Interviewer: The target is a PTS sugar transporter subunit IIA from Spirochaetales.

Its sequence is: MIDRRVCTFLPESIDKFAAFGEIVRNCSVFDDIADRHGFLEAVIRREKIQSTGIGHGVAIAHGKVAHLGHTHIALGLSRDGIRFDDLFTDPVRLVFLIASCPTRQSEYVKALASILSWVHDDDLRTHLMEGDYSFPKVEAFLTMFSRQDFQPLSI

The starting design is a 67-residue minibinder: QSSKKKLAKMLMKIYLKIFKKSNHKHSHHHHHHSDSDSSDSDSDSFDRNILRFLMDVLKIDFDDDDD

Co-folded model of the target and the binder:
């Protein structure tokens, strides 16, 4: 079962900026951000500099938040996929959105490391996109994601 | 010598660990016998995309001290 604190299903036929808005509004992990509108603006501004789509159905968007105690990550799930950029033609179905504090950049790097390690696995990525939440790797990922405990790569 | 240089080293270590996972298979030589191989291996293109993304993170998210 999806933890709605950190995950939300995205409406069909929306663009990437609307998707960021849905994630910020619907994921309560961001409730400790006093200026959520400013956070959304920061995410949009960052995406306009250089798209954060990385191909294979994945994007990892980011906005900086002053005075945030911990890095937060939410995940938007798109059945139809969302166009993020012309360079990567695969529609994005997994929209990760990171809120980080500028004075805690190593936490942001550790969060990136964790997410990239998980989504690099084809089995995880495809079963997560298909909504197969009982698949063992997806279940393990969602358990880690719910805890917001982003461990660095092991080994 | 700044924290950006330290963060760049962390990002490169991340990339190398991901790359090591993808090359477990002694992958040389025998070109994809698989029948669906019309383009190169997908994991190689994803690795290149990840590297590009990490360079963008370093350049954009860590380049200025954030006013």

What site does it cover?

Designer: A largely nonpolar surface, formed by a target helix carrying Y108, V109, L112 and L116 and a loop around I54. The target's R46, H62, Q105 and H120 offer polar partners. The binder meets them with two helices and the loop after helix 2. All structures here are modeled, so every effect on binding is a prediction, not a measurement.

Interviewer: What happens with D56N, in the binder's helix 2?

Designer: Predicted binding is essentially unchanged. The aspartate only grazes target R46 and Q50, while the asparagine settles against Q50. The negative charge seems dispensable here. The starting design remains the parent, the design on which variants are built and against which they are judged.

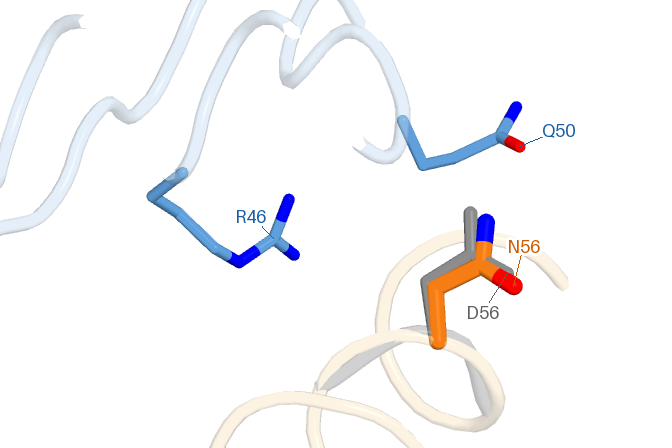
Binder D56N beside target R46 and Q50, with the old side chain gray, the new one orange and target residues blue. Here and below, any dashes link polar atoms that lie close in one sampled model; some don't hold up in repeat predictions, and the text doesn't count them.

Interviewer: And L54H, in the same helix?

Designer: Computed binding goes down sharply. The leucine rests on target L116, but with histidine there is no reliable placement of the binder. A polar ring is probably a poor substitute in a contact between two leucines.

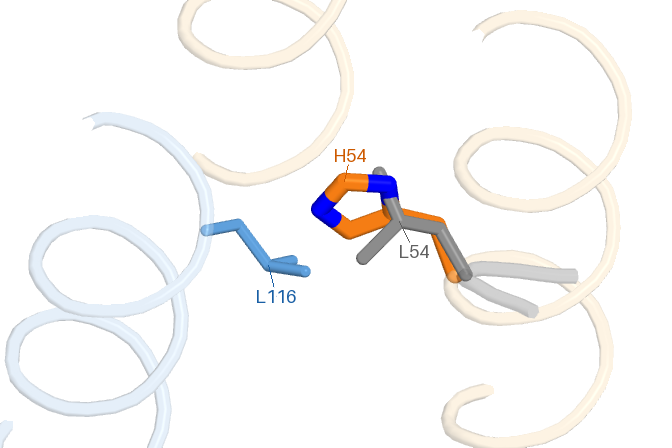
Binder L54H with target L116.

Interviewer: How about F46K together with L54D?

Designer: That variant ranks far lower. In the parent, these helix 2 residues make broad contact: F46 with target I54, H56, H120 and R125, and L54 with target L116. The variant's pose is too uncertain to read. Burying charges means stripping away their water, a plausible cost for either substitution.

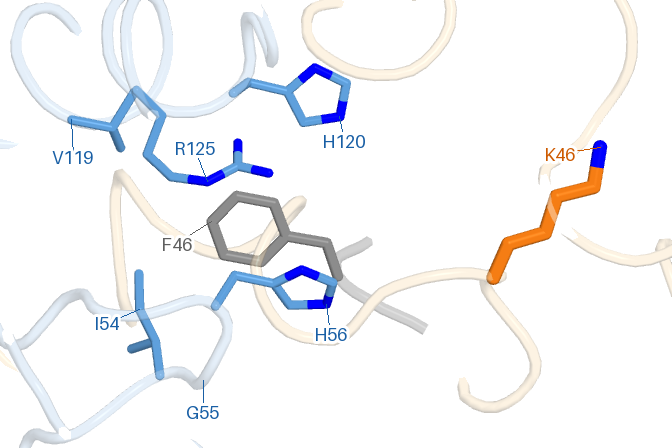
Binder F46K, with the variant laid onto the parent's pose, near target I54, H56, H120 and R125.

Interviewer: What about L7D in helix 1 with N49T in helix 2?

Designer: Predicted binding is weaker. Binder N49 hydrogen-bonds to the backbone of target I54 and lies against I54 and F88. The shorter threonine keeps only the packing with I54. Meanwhile, position 7 trades target Q105 for V109, putting a charge beside a nonpolar group. Either could hurt.

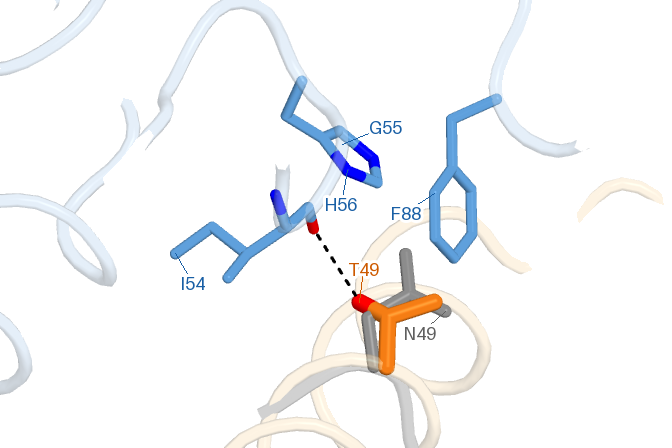
Binder N49T with target I54, G55, H56 and F88.

Interviewer: What does F62M do, in the loop after helix 2?

Designer: It ranks about level with the parent. Methionine touches target Q105, Y108 and V109 just as phenylalanine does, suggesting that this patch does not require an aromatic ring.

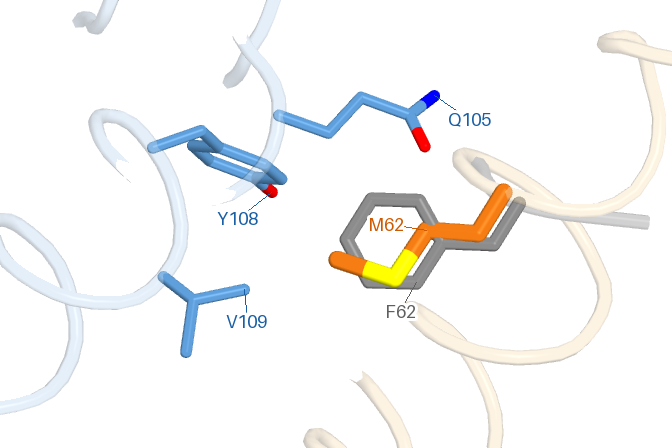
Binder F62M with target Q105, Y108 and V109.

Interviewer: And I18L, in helix 1?

Designer: Predicted affinity hardly moves. Leucine keeps the contacts with target L116 and H120 and adds S117, but binder L54 loses its contact with target L116. The gain and loss may offset each other.

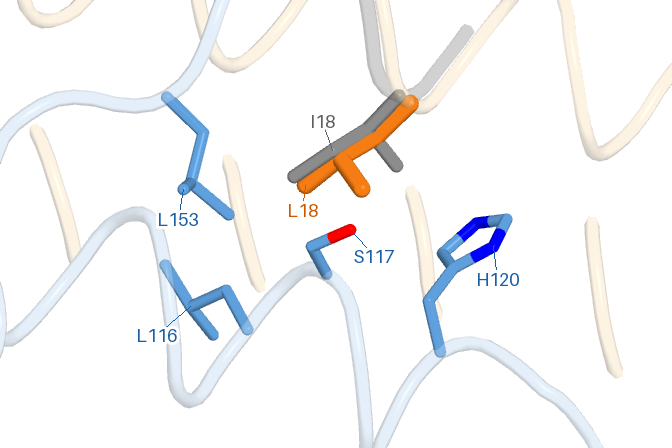
Binder I18L with target L116, S117, H120 and L153.

Interviewer: What about K21R, further along that helix?

Designer: Computed binding stays about the same. Lysine skims target S117, and arginine also brushes L153 and I155. The charge is conserved and neither side chain engages firmly, which fits a peripheral position.

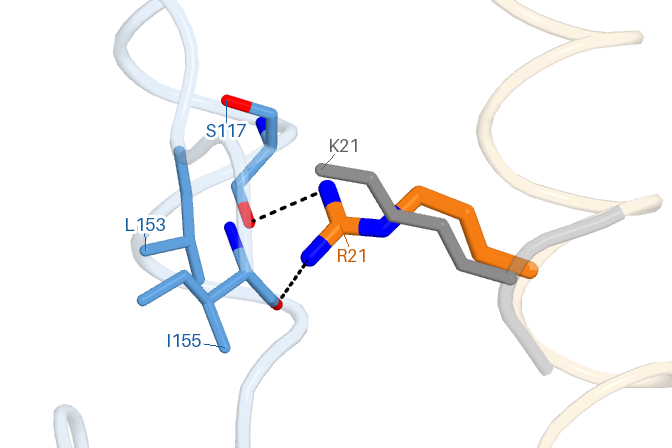
Binder K21R with target S117, L153 and I155.

Interviewer: How does F62L fare?

Designer: Predicted binding is stronger, and this variant becomes the parent. Leucine meets the same target residues as phenylalanine, Q105, Y108 and V109, so the contacts alone do not explain the gain. Its compact, branched shape may fit better than either the ring or the flexible methionine.

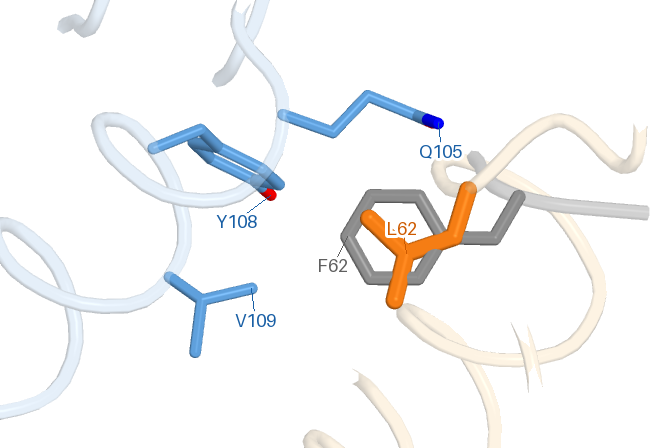
Binder F62L with target Q105, Y108 and V109.

Interviewer: On that parent, what do I18L and F46L do together?

Designer: They leave predicted binding about unchanged, and neither is kept. Binder L18 again adds target S117. At position 46, leucine retains target H56 and H120 but loses I54 and R125, while binder S45 gains a hydrogen bond to target H56. A smaller nonpolar residue seems tolerable at 46, at least in this pairing.

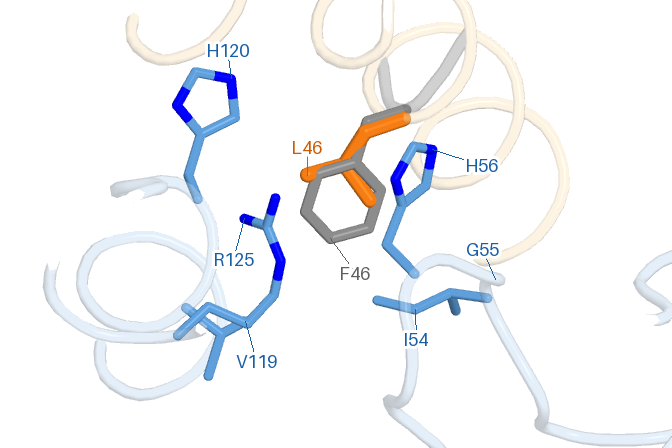
Binder F46L with target I54, H56, H120 and R125.

Interviewer: What about I50F in helix 2, combined with L62S?

Designer: Predicted affinity decreases steeply. The parent's I50 sits on target L116, and its L62 on target Q105, Y108 and V109. The variant has no trustworthy arrangement to compare. A ring may crowd position 50, and serine may be too small and polar at 62, but their effects cannot be separated.

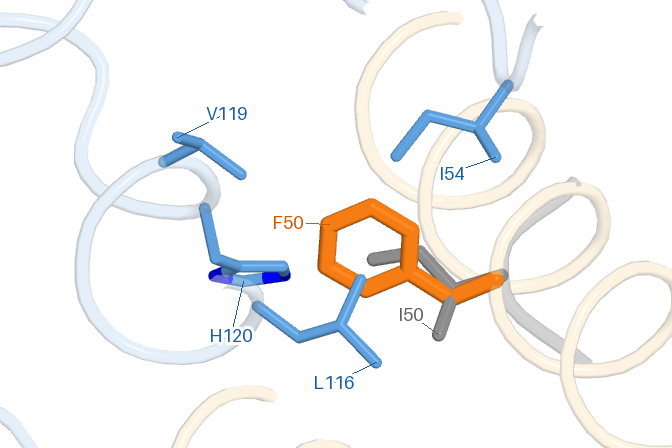
Binder I50F with target I54, L116, V119 and H120.

Interviewer: And D42Q with I50Y, both in helix 2?

Designer: Predicted binding is greatly reduced. Tyrosine keeps the contact with target L116, hydrogen-bonds to its backbone and reaches target I54. However, position 42 loses its backbone hydrogen bond to target H56. Binder F46 also leaves target I54, binder M10 leaves target K110, and binder D61 loses its hydrogen bond to target Y108, although binder I18 picks up target S117. The bulky ring may make its contacts at the expense of the wider fit, but D42Q could contribute too.

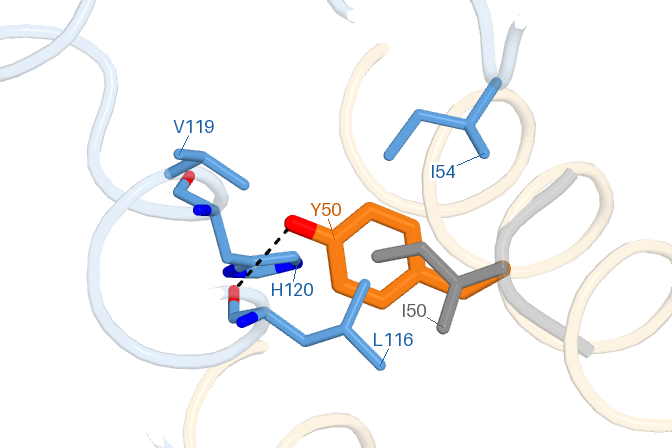
Binder I50Y with target I54, L116, V119 and H120.

Interviewer: What happens with L11P and D42P, one in each helix?

Designer: The variant ranks lower. Binder L11 touches target V109 and binder D42 bonds to target H56, whereas neither proline holds a lasting contact. Binder M10 and D61 suffer the same losses as in the previous variant. Proline lacks the backbone hydrogen that helices use for bonding, so local distortion is a reasonable guess.

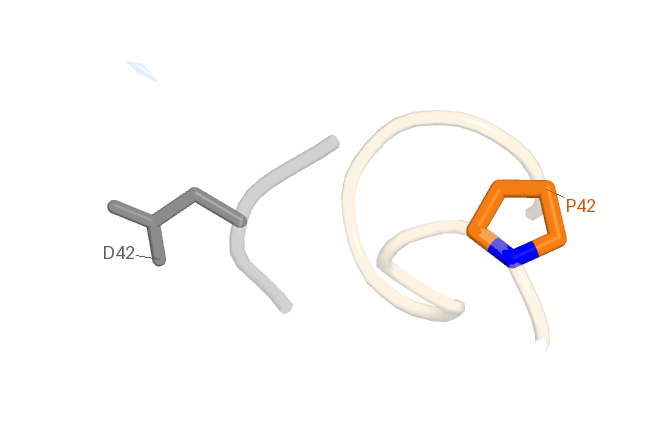
Binder D42P, with the old binder laid onto the new pose and no target residue close enough to draw.

Interviewer: How about I50Y with D61N, at the end of helix 2?

Designer: Computed binding goes far down, and no dependable pose emerges. In the parent, D61 forms a salt bridge with target R46, hydrogen bonds with target H62 and Y108, and a backbone hydrogen bond with target K64. Asparagine removes the charge behind that bridge. Yet both earlier variants with a ring at 50, next to target L116, also fall heavily, so D61N cannot be singled out.

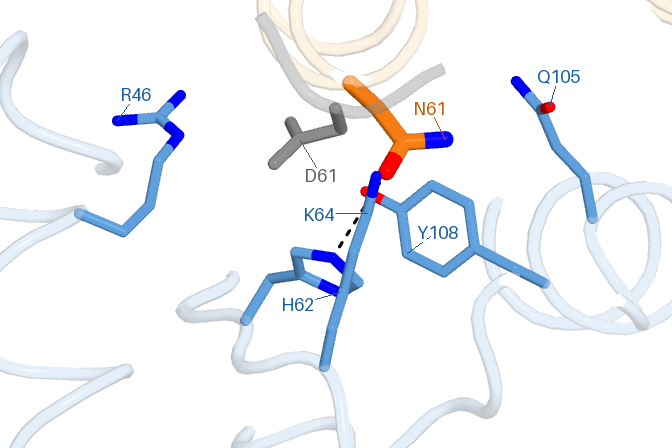
Binder D61N with target R46, H62, K64 and Y108.

Interviewer: And D61E with L62W?

Designer: Predicted binding is reduced. Glutamate preserves the salt bridge and hydrogen bonds, though it stops packing against target Y108. Tryptophan keeps only target Q105, giving up Y108 and V109, and binder L7 loses target Q105. I suspect tryptophan is too large for the patch, although the longer acid may also shift things.

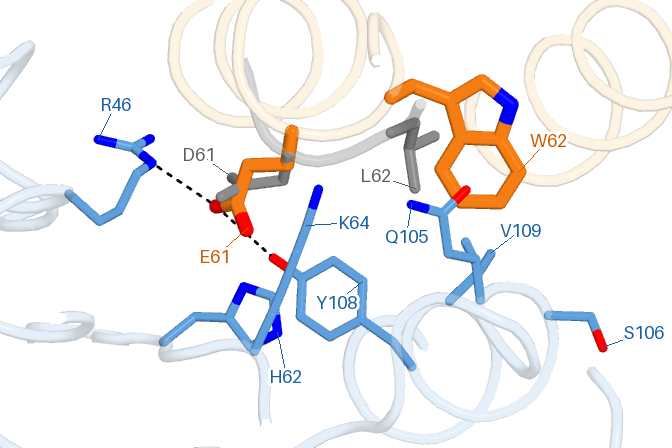
Binder D61E and L62W with target R46, H62, Q105, Y108 and V109.

Interviewer: What about F46L paired with D61L?

Designer: Predicted affinity decreases. Leucine at 61 loses the whole polar network and merely brushes target Q105, and neighboring binder L62 comes off its patch. Binder L46 keeps target I54 and H56 but loses H120 and R125. New hydrogen bonds from binder S45 and the L46 backbone to target H56 apparently do not compensate. Since F46L is tolerated in another pairing, D61L is the likelier cause.

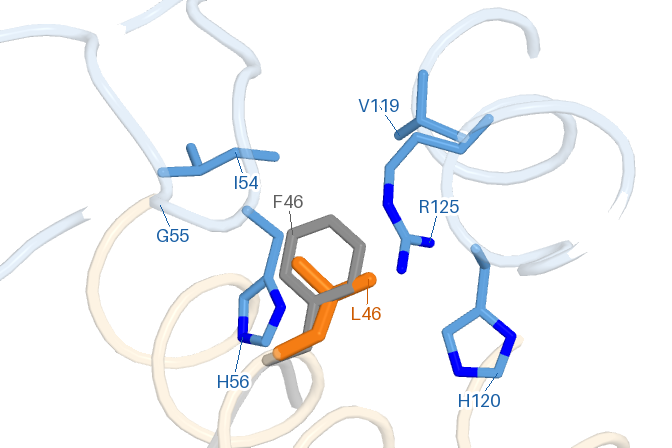
Binder F46L with target I54, H56, H120 and R125.

Interviewer: What do L7Y in helix 1 and D65K in the trailing loop do?

Designer: Computed binding goes up, and both join L62 in the parent. Tyrosine lies against target Q105 and V109, where leucine also reaches S106. Lysine lightly touches target Q105, whereas the aspartate has no stable partner. Binder M10 and L11 lose target K110 and V109, respectively, so the contacts offer no clear explanation. The broader ring or a less acidic tail might help.

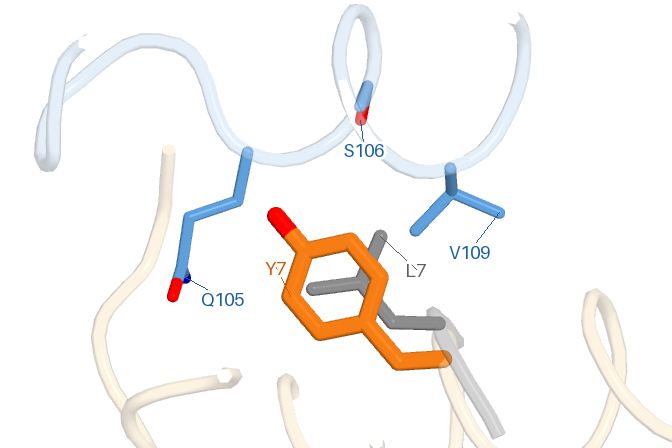
Binder L7Y with target Q105, S106 and V109.

Interviewer: And I14V in helix 1, with D56N?

Designer: There is little change in predicted binding, so the parent stays. Valine is one carbon smaller than isoleucine but still reaches target A113. Binder N56 again leans on target Q50, and binder L11 regains target V109. The pair appears tolerated.

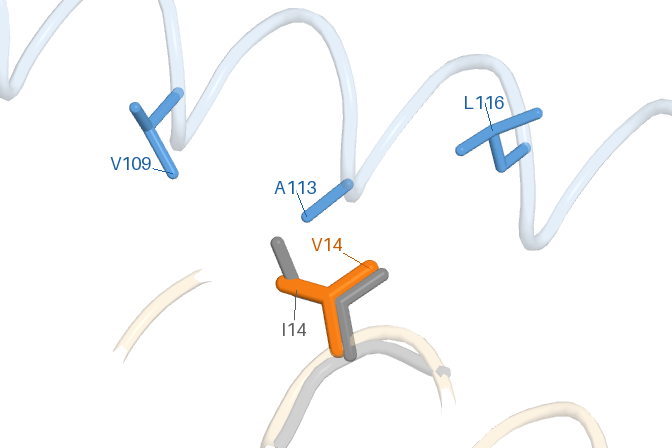
Binder I14V with target V109, A113 and L116.

Interviewer: How about K17E with I18L, both in helix 1?

Designer: Predicted binding is improved, and both are carried forward. Neither lysine nor glutamate at 17 makes a persistent target contact. Leucine at 18 adds target S117 to L116 and H120, and binder D63 gains a hydrogen bond to target Q105. I18L makes little difference on earlier parents, so the charge reversal may matter, perhaps through longer-range electrostatics, but no variant isolates it.

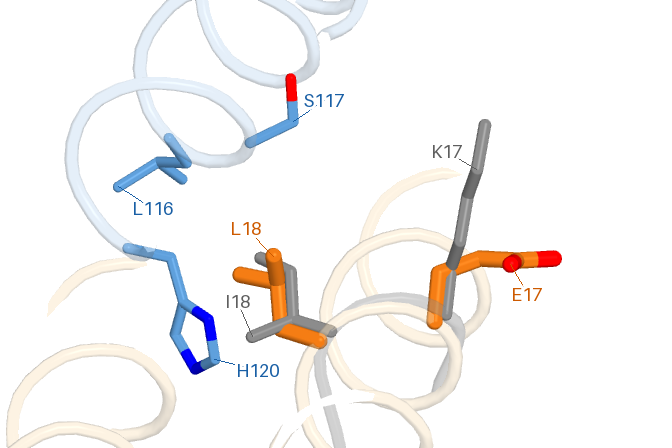
Binder I18L and K17E with target L116, S117 and H120.

Interviewer: Which design comes out best overall?

Designer: That one, carrying L7Y, K17E, I18L, F62L and D65K. It ranks far higher than the start, and its interface is predicted with confidence.

Its sequence is: QSSKKKYAKMLMKIYLELFKKSNHKHSHHHHHHSDSDSSDSDSDSFDRNILRFLMDVLKIDLDDKDD

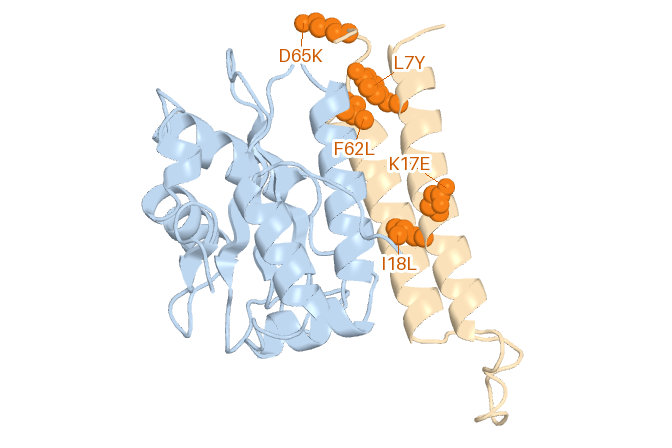
The whole final complex, with the target pale blue, the binder pale orange and side chains that differ from the start as orange spheres.

Interviewer: So what does this target want from a binder?

Designer: The predictions favor a nonpolar core that fits closely. Binder I50 and L54 supply aliphatic side chains for target L116, with F46 beside the target's I54 loop. Binder F53 and V57 cover target L112, though neither is varied. At binder position 62, leucine suits target Y108 and V109 better than phenylalanine or methionine.

Around that core, they favor keeping specific polar partners: binder D61 facing target R46 and H62, and binder N49 bonding to the backbone of target I54. Helix 1 adds nonpolar contacts at 10, 14 and 18, with some latitude at the latter two. Binder Y7 with K65, and E17 with L18, are favored as pairs, while 21 and 56 accept conservative substitutions.

The clearest thing to avoid is a polar or charged residue at binder position 54. From paired substitutions, the predictions also argue against rings at 50, leucine at 61, serine or tryptophan at 62, and prolines in the helices.